The target is a bacterial DUF433 domain-containing protein, and the binder is an antibody Fv. All structures and binding effects here are computed, and none has been measured at the bench.

Target sequence: MTEFPRITRDPAGMAGKACIRGKRVTVAMILGDLGEGVGIDELLAAYPYLKREDVLEALRCAAWMAQEREIALEPAA

Starting design: VH: QVQLVQSGAEVKKPGSSVKVSCKASGYTFIHIFIHWVRQAPGQGLEWIGYINLYDGDAEYNQKFKDKATITADESTNTAYMELSSLRSEDTAVYYCARLANALGYWGQGTLVTVSS VL: DIQMTQSPSTLSASVGDRVTITCSASSSVDYVHWYQQKPGKAPKLLIYTTSNLQSGVPARFSGSGSGTEFTLTISSLQPDDFATYYCHQNDSDTSTFGQGTKVEVK

Predicted starting complex, target first:
Amino acid sequence: MTEFPRITRDPAGMAGKACIRGKRVTVAMILGDLGEGVGIDELLAAYPYLKREDVLEALRCAAWMAQEREIALEPAA
Amino acid sequence: QVQLVQSGAEVKKPGSSVKVSCKASGYTFIHIFIHWVRQAPGQGLEWIGYINLYDGDAEYNQKFKDKATITADESTNTAYMELSSLRSEDTAVYYCARLANALGYWGQGTLVTVSS
Amino acid sequence: DIQMTQSPSTLSASVGDRVTITCSASSSVDYVHWYQQKPGKAPKLLIYTTSNLQSGVPARFSGSGSGTEFTLTISSLQPDDFATYYCHQNDSDTSTFGQGTKVEVK
């Protein structure tokens, strides 16, 4: 899957989570902070070694995954 | 808002070790990277390493790989840095910090003095 | 490791002067951060990601640059601005600070 060259997955590392360029920064970490309202420039400053292109690619990867995974929200009870 | 509160000053003899703490309080970012930075008297800032409080993963400046051990306790939002085999050259103020944010994201500093 | 070299190391200036501090990286970085430090106090973030002013920082501070050359500018120096300034990169596996620029009274 070469459409996301900045996003890597090592089955042995990080429980197979999608990571940025082989580092221990995950796509989920980036998306979680963005979802809390952290701006991109603040995120770049807060994370070690992170590039703007990494964040944008993480967003594109998440958008692609959301198209393939329609999860209905179930009432818990 | 986020605050970083460090443990108090330490006076140590050469060859001993010290453990400095840095408690983060305030708010719930999912992931908090805490950096350790030292400043010897009259000198500039020198980066030691960082830790992700969420998963305990740490990275080090190669200069400090055999000097510093950075750990975390996620349940208390506290980072620790242990310095081993202390020498007089390790005398410095040690700061914890979130380097990329607002006023108040640096700890107050912990002076470690190493003298015979 | 990426080395950060600031120029000048010491700068004498008067209130009202335009002050420019430069930071040169040994290899290309995407952005830098700037800190102000006064004696006996922790550093204070001024500018993050090259040009973004931190909340509560006066508008006379600005940052610019790209690649290997970055600048911090104080458009009209105030008495509160006499301090030491550091640039900083965290764009690689390691983080590095410049050696500092002391801005002192002329």
């Amino acid at each position: 899957m070469t459409e996301f060259p900045r996003i890597t997955r090592d089955p042995a590392g990080m429980a197979g989570k999608a990571c940025i360029r082989g580092k221990r920064v995950t796509v989920a970490m980036i998306l979680g902070d963005l979802g809390e309202g952290v701006g991109i420039d603040e995120l770049l400053a807060a994370y070690p070694y992170l590039k703007r292109e990494d964040v944008l690619e993480a967003l594109r990867c998440a958008a692609w995954m959301a198209q393939e995974r329609e999860i209905a929200l179930e009432p818990a009870a | 808002q986020v605050q970083l509160v460090q443990s108090g000053a330490e006076v140590k003899k050469p060859g001993s070790s010290v453990k400095v703490s840095c408690k983060a309080s305030g708010y719930t970012f999912i992931h908090i990277f805490i950096h350790w930075v030292r400043q010897a008297p009259g000198q500039g800032l020198e980066w030691i390493g960082y830790i992700n409080l969420y998963d305990g993963d740490a990275e080090y400046n190669q200069k400090f790989k055999d000097k510093a051990t950075i750990t975390a306790d996620e349940s208390t939002n506290t980072a620790y840095m242990e310095l081993s085999s202390l020498r007089s050259e390790d005398t410095a103020v040690y700061y914890c910090a979130r380097l990329a944010n607002a006023l108040g994201y640096w700890g107050q500093g912990t002076l470690v003095t190493v003298s015979s | 490791d990426i080395q950060m070299t600031q120029s000048p190391s010491t700068l004498s200036a008067s209130v009202g002067d335009r002050v420019t501090i430069t930071c040169s990286a040994s290899s290309s970085v995407d952005y830098v951060h700037w800190y102000q430090q006064k004696p006996g106090k922790a550093p204070k973030l001024l500018i993050y990601t090259t040009s973004n002013l931190q909340s509560g920082v006066p508008a006379r501070f600005s940052g610019s640059g790209s690649g290997t050359e970055f600048t911090l500018t104080i458009s009209s120096l105030q008495p509160d601005d006499f301090a030491t300034y550091y640039c900083h990169q965290n764009d690689s596996d390691t983080s590095t600070f410049g050696q500092g620029t002391k801005v002192e009274v002329k």

Numbering runs sequentially along each chain, not by an antibody scheme. H: and L: mark the binder's heavy and light chains, and residues without a prefix are the target's.

In the starting model, the heavy chain lays H:F29 on V38, H:H31 on M29, H:F33 on Y47 and P48, and H:Y50 on P48. The light chain covers the stretch from D41 to A45. Acidic side chains form salt bridges: H:D55 and H:D57 with R24, L:D30 and L:D91 with K51, and L:D93 with K23.

## Trial 1

Binding with H:F33L/L:D91T is predicted to worsen. Leucine replaces the CDR-H1 ring lying on Y47 and P48, and threonine removes the CDR-L3 charge paired with K51. The variant has no reliable placement on the target, and either loss could be responsible.

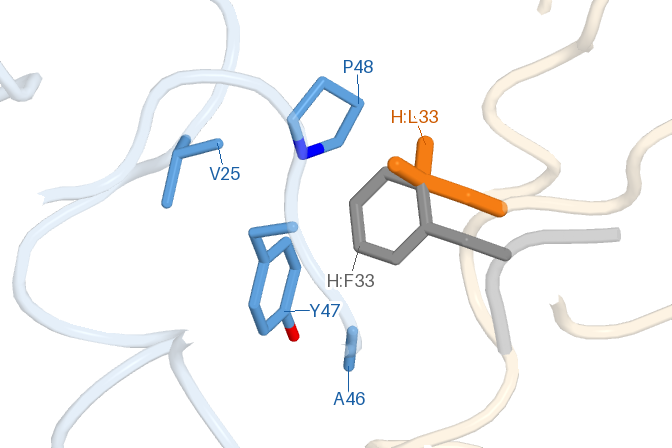
H:F33L near target V25, Y47 and P48, with the old side chain gray, the new one orange and the target's residues blue. In every panel, a dashed line is a polar contact in that particular model; the discussion ignores those that don't recur across predictions.

## Trial 2

The L:Y48N variant keeps about the same predicted affinity. The framework tyrosine rests on D41, E42 and A45, while asparagine makes no lasting contact. The binder shifts: L:Y31 leaves L44, and H:F29 picks up D33, E42 and L43, which may compensate. The working design stays unchanged.

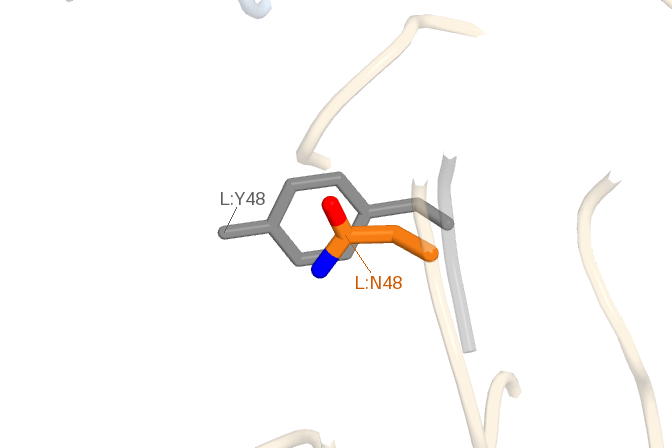
L:Y48N, with the old binder overlaid on the new pose and no target residue near enough to draw.

## Trial 3

With L:S92I, the modelled complex seems more loosely bound. This CDR-L3 serine only grazes Y49, and with isoleucine the docking becomes uncertain. So faint a contact explains little, though a branched, greasy side chain may crowd the loop between the salt bridges of L:D91 and L:D93.

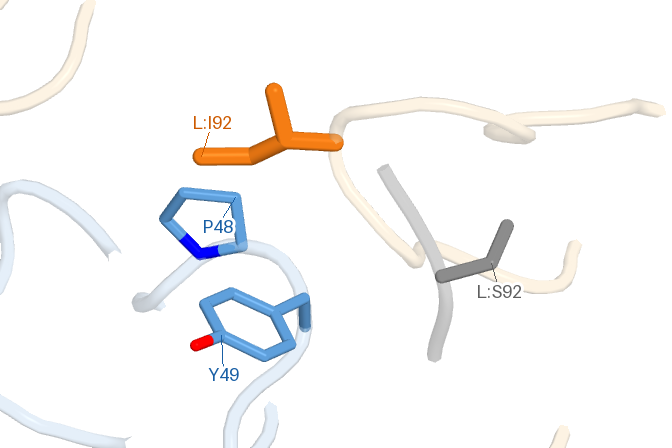
L:S92I near P48 and Y49, with the variant overlaid on the earlier pose.

## Trial 4

My guess from the model is that L:Y48K/L:N52R/L:D91Y weakens binding. Positive charges beside D41 and E42 look complementary, but they replace the packing of L:Y48 and the hydrogen bond from L:N52 to D41. Tyrosine also removes the L:D91 salt bridge to K51. No dependable pose emerges, and I cannot separate the effects.

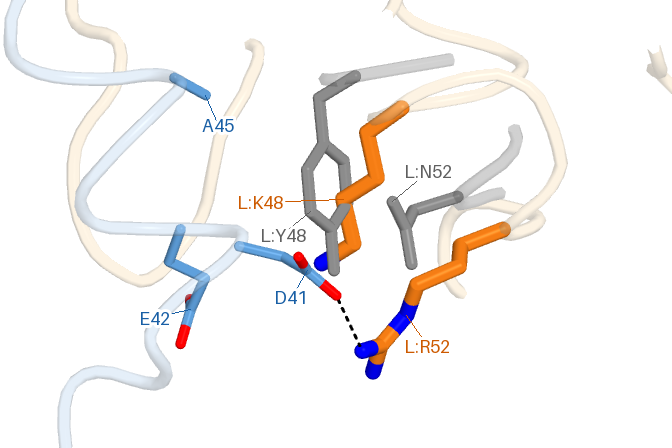
L:Y48K and L:N52R near D41, E42 and A45.

## Trial 5

Computed binding with H:A100F/L:D30Y/L:H33M worsens, and the binder finds no clear position. H:A100 and L:H33 both sit against A45, where phenylalanine may be too large and methionine lacks the histidine's flat face. Tyrosine at L:30 removes a repulsion from E53 but also gives up a salt bridge to K51.

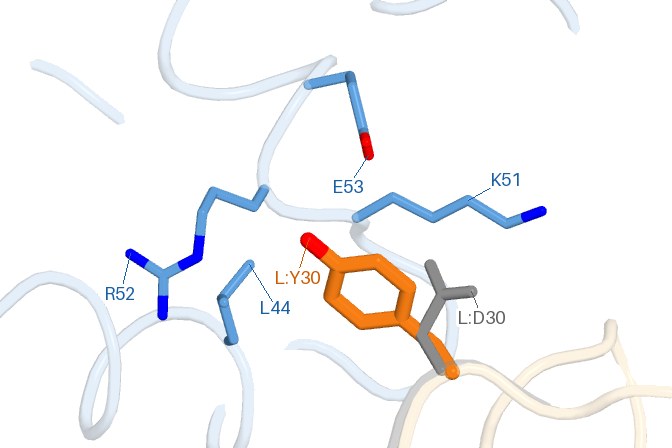
L:D30Y near L44, K51, R52 and E53.

## Trial 6

The L:D30N/L:Y31W variant loses predicted affinity. In CDR-L1, asparagine keeps the aspartate's shape without the charge that attracts K51. Tryptophan lacks the hydroxyl with which L:Y31 probably hydrogen-bonds to the backbone of L44 and L50. The pose is too uncertain to show which matters.

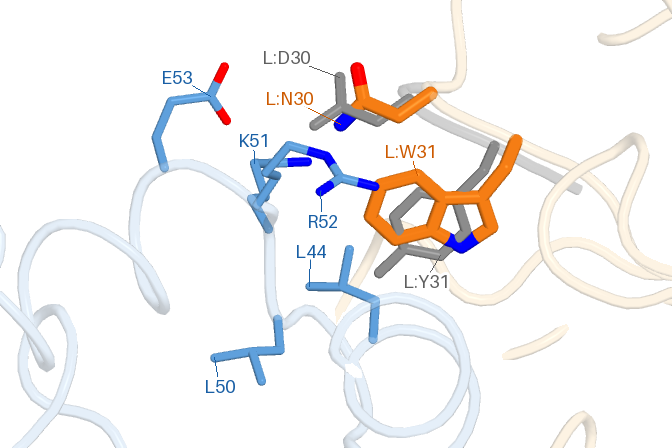
L:Y31W and L:D30N near L44, L50 and K51.

## Trial 7

With H:Y50H/H:E59D/L:T49P, the predicted complex seems more loosely bound and has no settled arrangement. Histidine offers P48 a smaller ring, and proline cannot donate a hydrogen bond to the D41 backbone as L:T49 can. H:E59 has no stable contact to lose, so I suspect the other swaps, without proof.

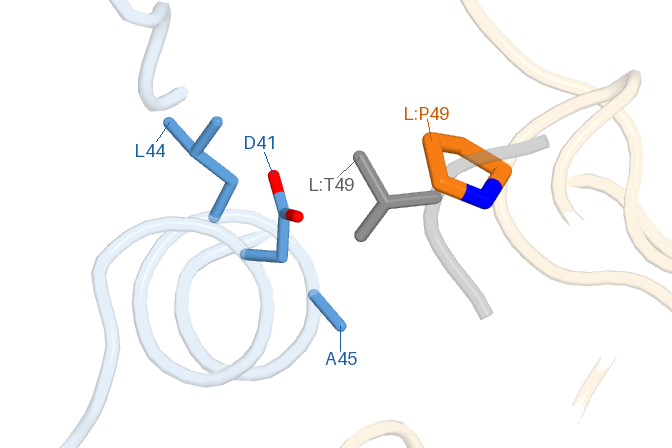
L:T49P near D41, L44 and A45.

## Trial 8

My reading of the prediction is that H:F29S/H:F33W/H:L99W strengthens binding. H:W33 keeps the phenylalanine's contacts with Y47 and P48 and also reaches M29. In CDR-H3, where leucine had no regular partner, H:W99 packs against Y47 and P48 and hydrogen-bonds to the Y47 backbone. H:S29 gives up the packing on V38 and merely skims the surface.

The binder shifts as well: H:T28 gains a hydrogen bond to E42, H:I30 moves from G32 to D33, H:Y50 moves from P48 to Y49, and H:A100 leaves A45. Broad indole rings plausibly suit this tyrosine and proline loop, though no swap is tested alone. All three enter the working design.

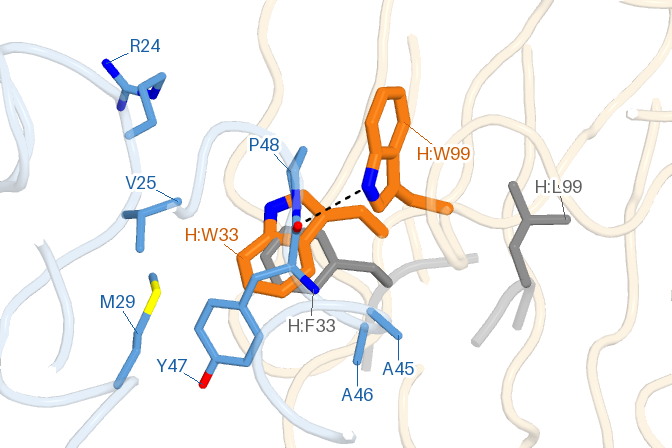
H:F33W and H:L99W near M29, Y47 and P48.

## Trial 9

Binding with H:W33R/H:D57T/L:S92T is predicted to worsen sharply, with no trustworthy pose. Arginine puts a charge where the indole covers M29, Y47 and P48. Threonine in CDR-H2 cannot keep the H:D57 salt bridge to R24. Both look costlier than altering L:S92, which only brushes K23, but that is inference.

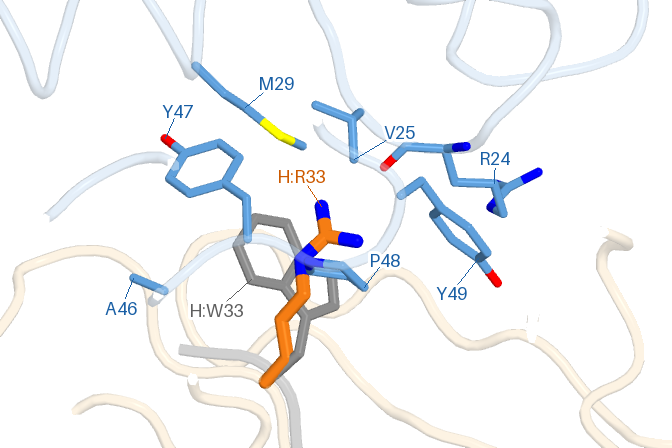
H:W33R near M29, Y47 and P48, with the variant overlaid on the earlier pose.

## Trial 10

The H:N101M variant loses a great deal of predicted affinity. H:N101 now lies against A45, with a hydrogen bond between their backbones. Methionine has the same backbone groups, yet the complex no longer docks convincingly. The short polar side chain may shape CDR-H3, or simply fit where a longer one cannot.

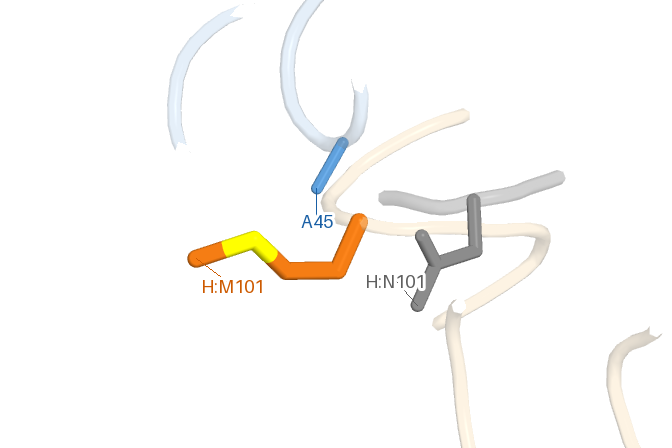
H:N101M beside A45.

## Trial 11

With L:Y31E, the modelled complex seems more tightly bound. In the current pose the tyrosine has lost its starting hydrogen bonds and only glances off K51. Glutamate forms a salt bridge with that lysine, alongside L:D30. As this is the only swap, the new charge pair is the likely reason, and L:E31 joins the working design.

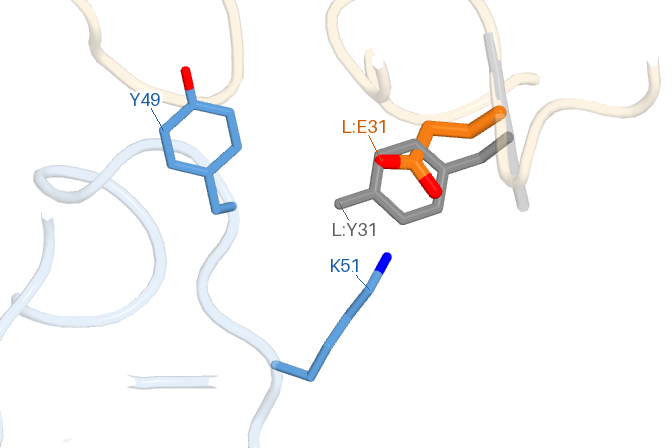
L:Y31E near Y49 and K51.

## Trial 12

My guess from the computation is that H:L103G/L:N90Y weakens binding greatly. L:Y90 packs against P48 and Y49, which the asparagine hardly reached, and neither residue at H:103 holds a target contact. H:Y50 and H:E59 gain polar links to R24, but H:Y50 leaves Y49, H:H31 leaves Y47, and H:W99 loses its hydrogen bond. The added contacts apparently fail to make up for a disturbed center.

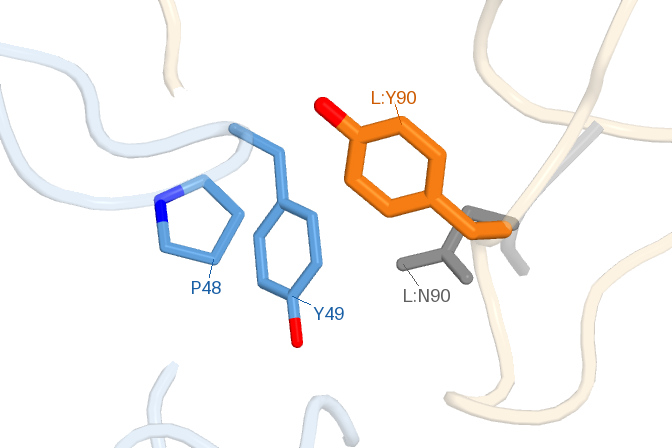
L:N90Y near P48 and Y49, with the old binder overlaid on the new pose.

## Trial 13

Predicted binding with H:R98H/L:D30N/L:N90D worsens substantially, and the placement becomes unreliable. Asparagine at L:30 again removes a charge facing K51, while aspartate at L:90 puts one beside the uncharged P48 and Y49. H:R98 has only slight contact with A46 but may support the base of CDR-H3. Any of these could contribute.

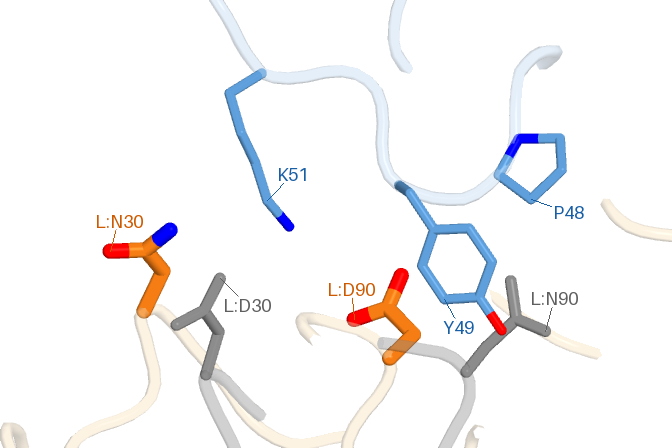
L:N90D and L:D30N near P48, Y49 and K51.

## Trial 14

The H:S29H/H:D57K variant loses affinity in the model. Lysine gives up the aspartate's salt bridge to R24 and its packing on M14 and R24, as expected when like charges meet. H:H29 just grazes D33, while CDR-H1 rearranges and H:T28 loses its hydrogen bond to E42. Charge reversal is the simpler explanation, though it is not isolated.

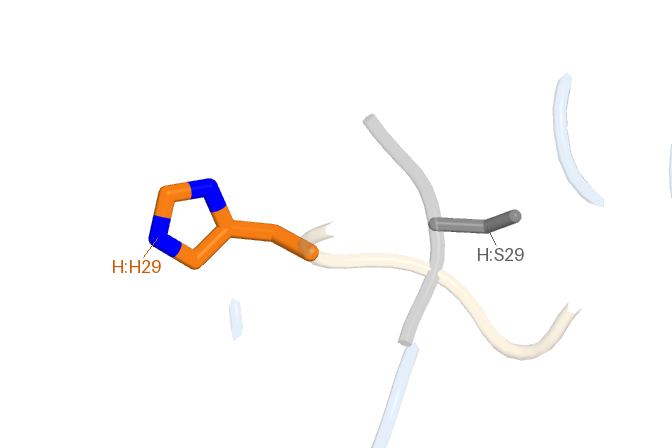
H:S29H, with the old binder overlaid on the new pose and no target residue near enough to draw.

## Trial 15

With H:L103G, the computed complex seems far more loosely bound. Neither leucine nor glycine holds the target, yet H:H31 comes off Y47, H:D57 off M14 and H:E59 off R24, while H:I30 gains G32. I infer that the leucine braces CDR-H3 from within, which flexible glycine cannot do. This swap could account for the drop in trial 12, leaving the effect of L:N90Y unknown.

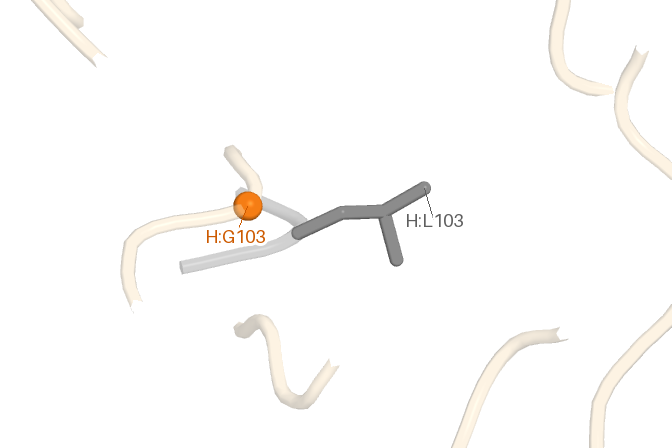
H:L103G, with no target residue near enough to draw.

## Trial 16

My reading of the model is that H:S29Q/H:I30T strengthens binding. Glutamine is long enough to hydrogen-bond to E42, which serine only skimmed, and H:T28 gives up its own bond to that residue. H:T30 keeps only a light touch on D33, losing the isoleucine's backbone hydrogen bond there and its packing on D33 and E36. Across the interface, L:D30 now also packs against K51.

Polar side chains may suit this acidic patch better, although the contacts alone do not clearly explain the gain. Both swaps enter the working design.

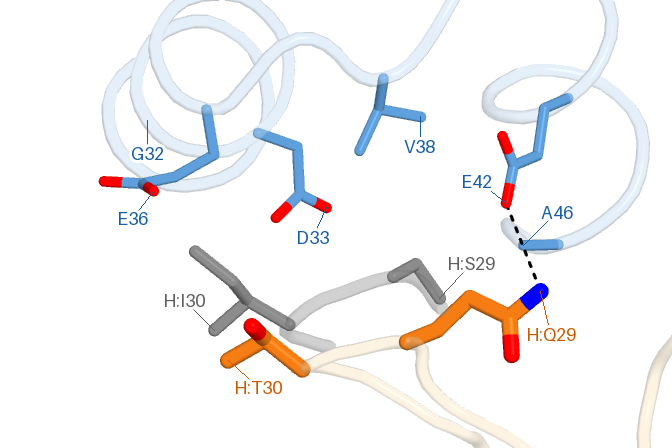
H:I30T and H:S29Q near D33, E36 and E42.

## Trial 17

Binding with H:W33F/H:Y50D/L:E31Y is predicted to worsen steeply. Phenylalanine keeps Y47 and P48 but no longer reaches M29. H:D50 gains a salt bridge to R24 at the cost of the tyrosine's packing and hydrogen bond with Y49. L:Y31 loses the salt bridge to K51, undoing the swap favored in trial 11, and H:W99 loses its hydrogen bond to Y47. The new charge pair does not appear to cover these losses.

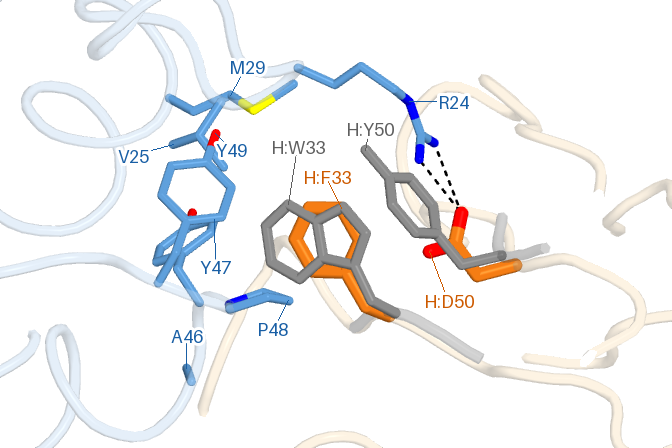
H:W33F and H:Y50D near R24, M29, Y47, P48 and Y49.

## The final design and what the target favors

The best design comes from trial 16 and carries H:F29Q/H:I30T/H:F33W/H:L99W/L:Y31E relative to the start. Its predicted binding is far better, and its interface is modelled with confidence.

Final design: VH: QVQLVQSGAEVKKPGSSVKVSCKASGYTQTHIWIHWVRQAPGQGLEWIGYINLYDGDAEYNQKFKDKATITADESTNTAYMELSSLRSEDTAVYYCARWANALGYWGQGTLVTVSS VL: DIQMTQSPSTLSASVGDRVTITCSASSSVDEVHWYQQKPGKAPKLLIYTTSNLQSGVPARFSGSGSGTEFTLTISSLQPDDFATYYCHQNDSDTSTFGQGTKVEVK

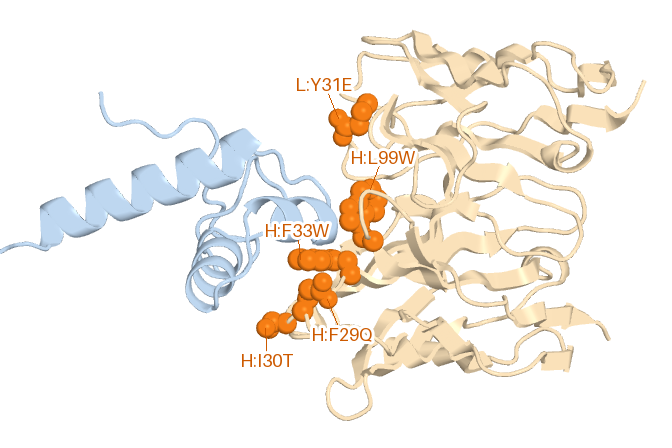
The whole final complex, with the target pale blue, the binder pale orange and side chains that differ from the start as orange spheres.

The predictions favor an aromatic center on the target's Y47, P48 and Y49 loop. Tryptophans at H:33 and H:99 cover Y47 and P48, with H:W33 joining H:H31 on M29 and H:W99 bonding to the Y47 backbone. H:Y50 packs against and hydrogen-bonds to Y49. Most of this support comes from combined swaps, so individual shares remain uncertain.

Around that center, they favor acids facing the target's basic loop residues: L:D30 and L:E31 at K51, H:D57 at R24, and L:D93 at K23. L:E31 has the most direct evidence. On the helical side, they favor neutral polar residues, with H:Q29 reaching E42, H:T30 beside D33, and H:N101 fitting against A45.

They argue against methionine at H:101, isoleucine at L:92 and glycine at H:103, each unfavorable alone, even though H:103 makes no steady contact with the target. Less directly, they argue against shrinking or charging the central aromatics and against removing or reversing the acids that face K51 and R24.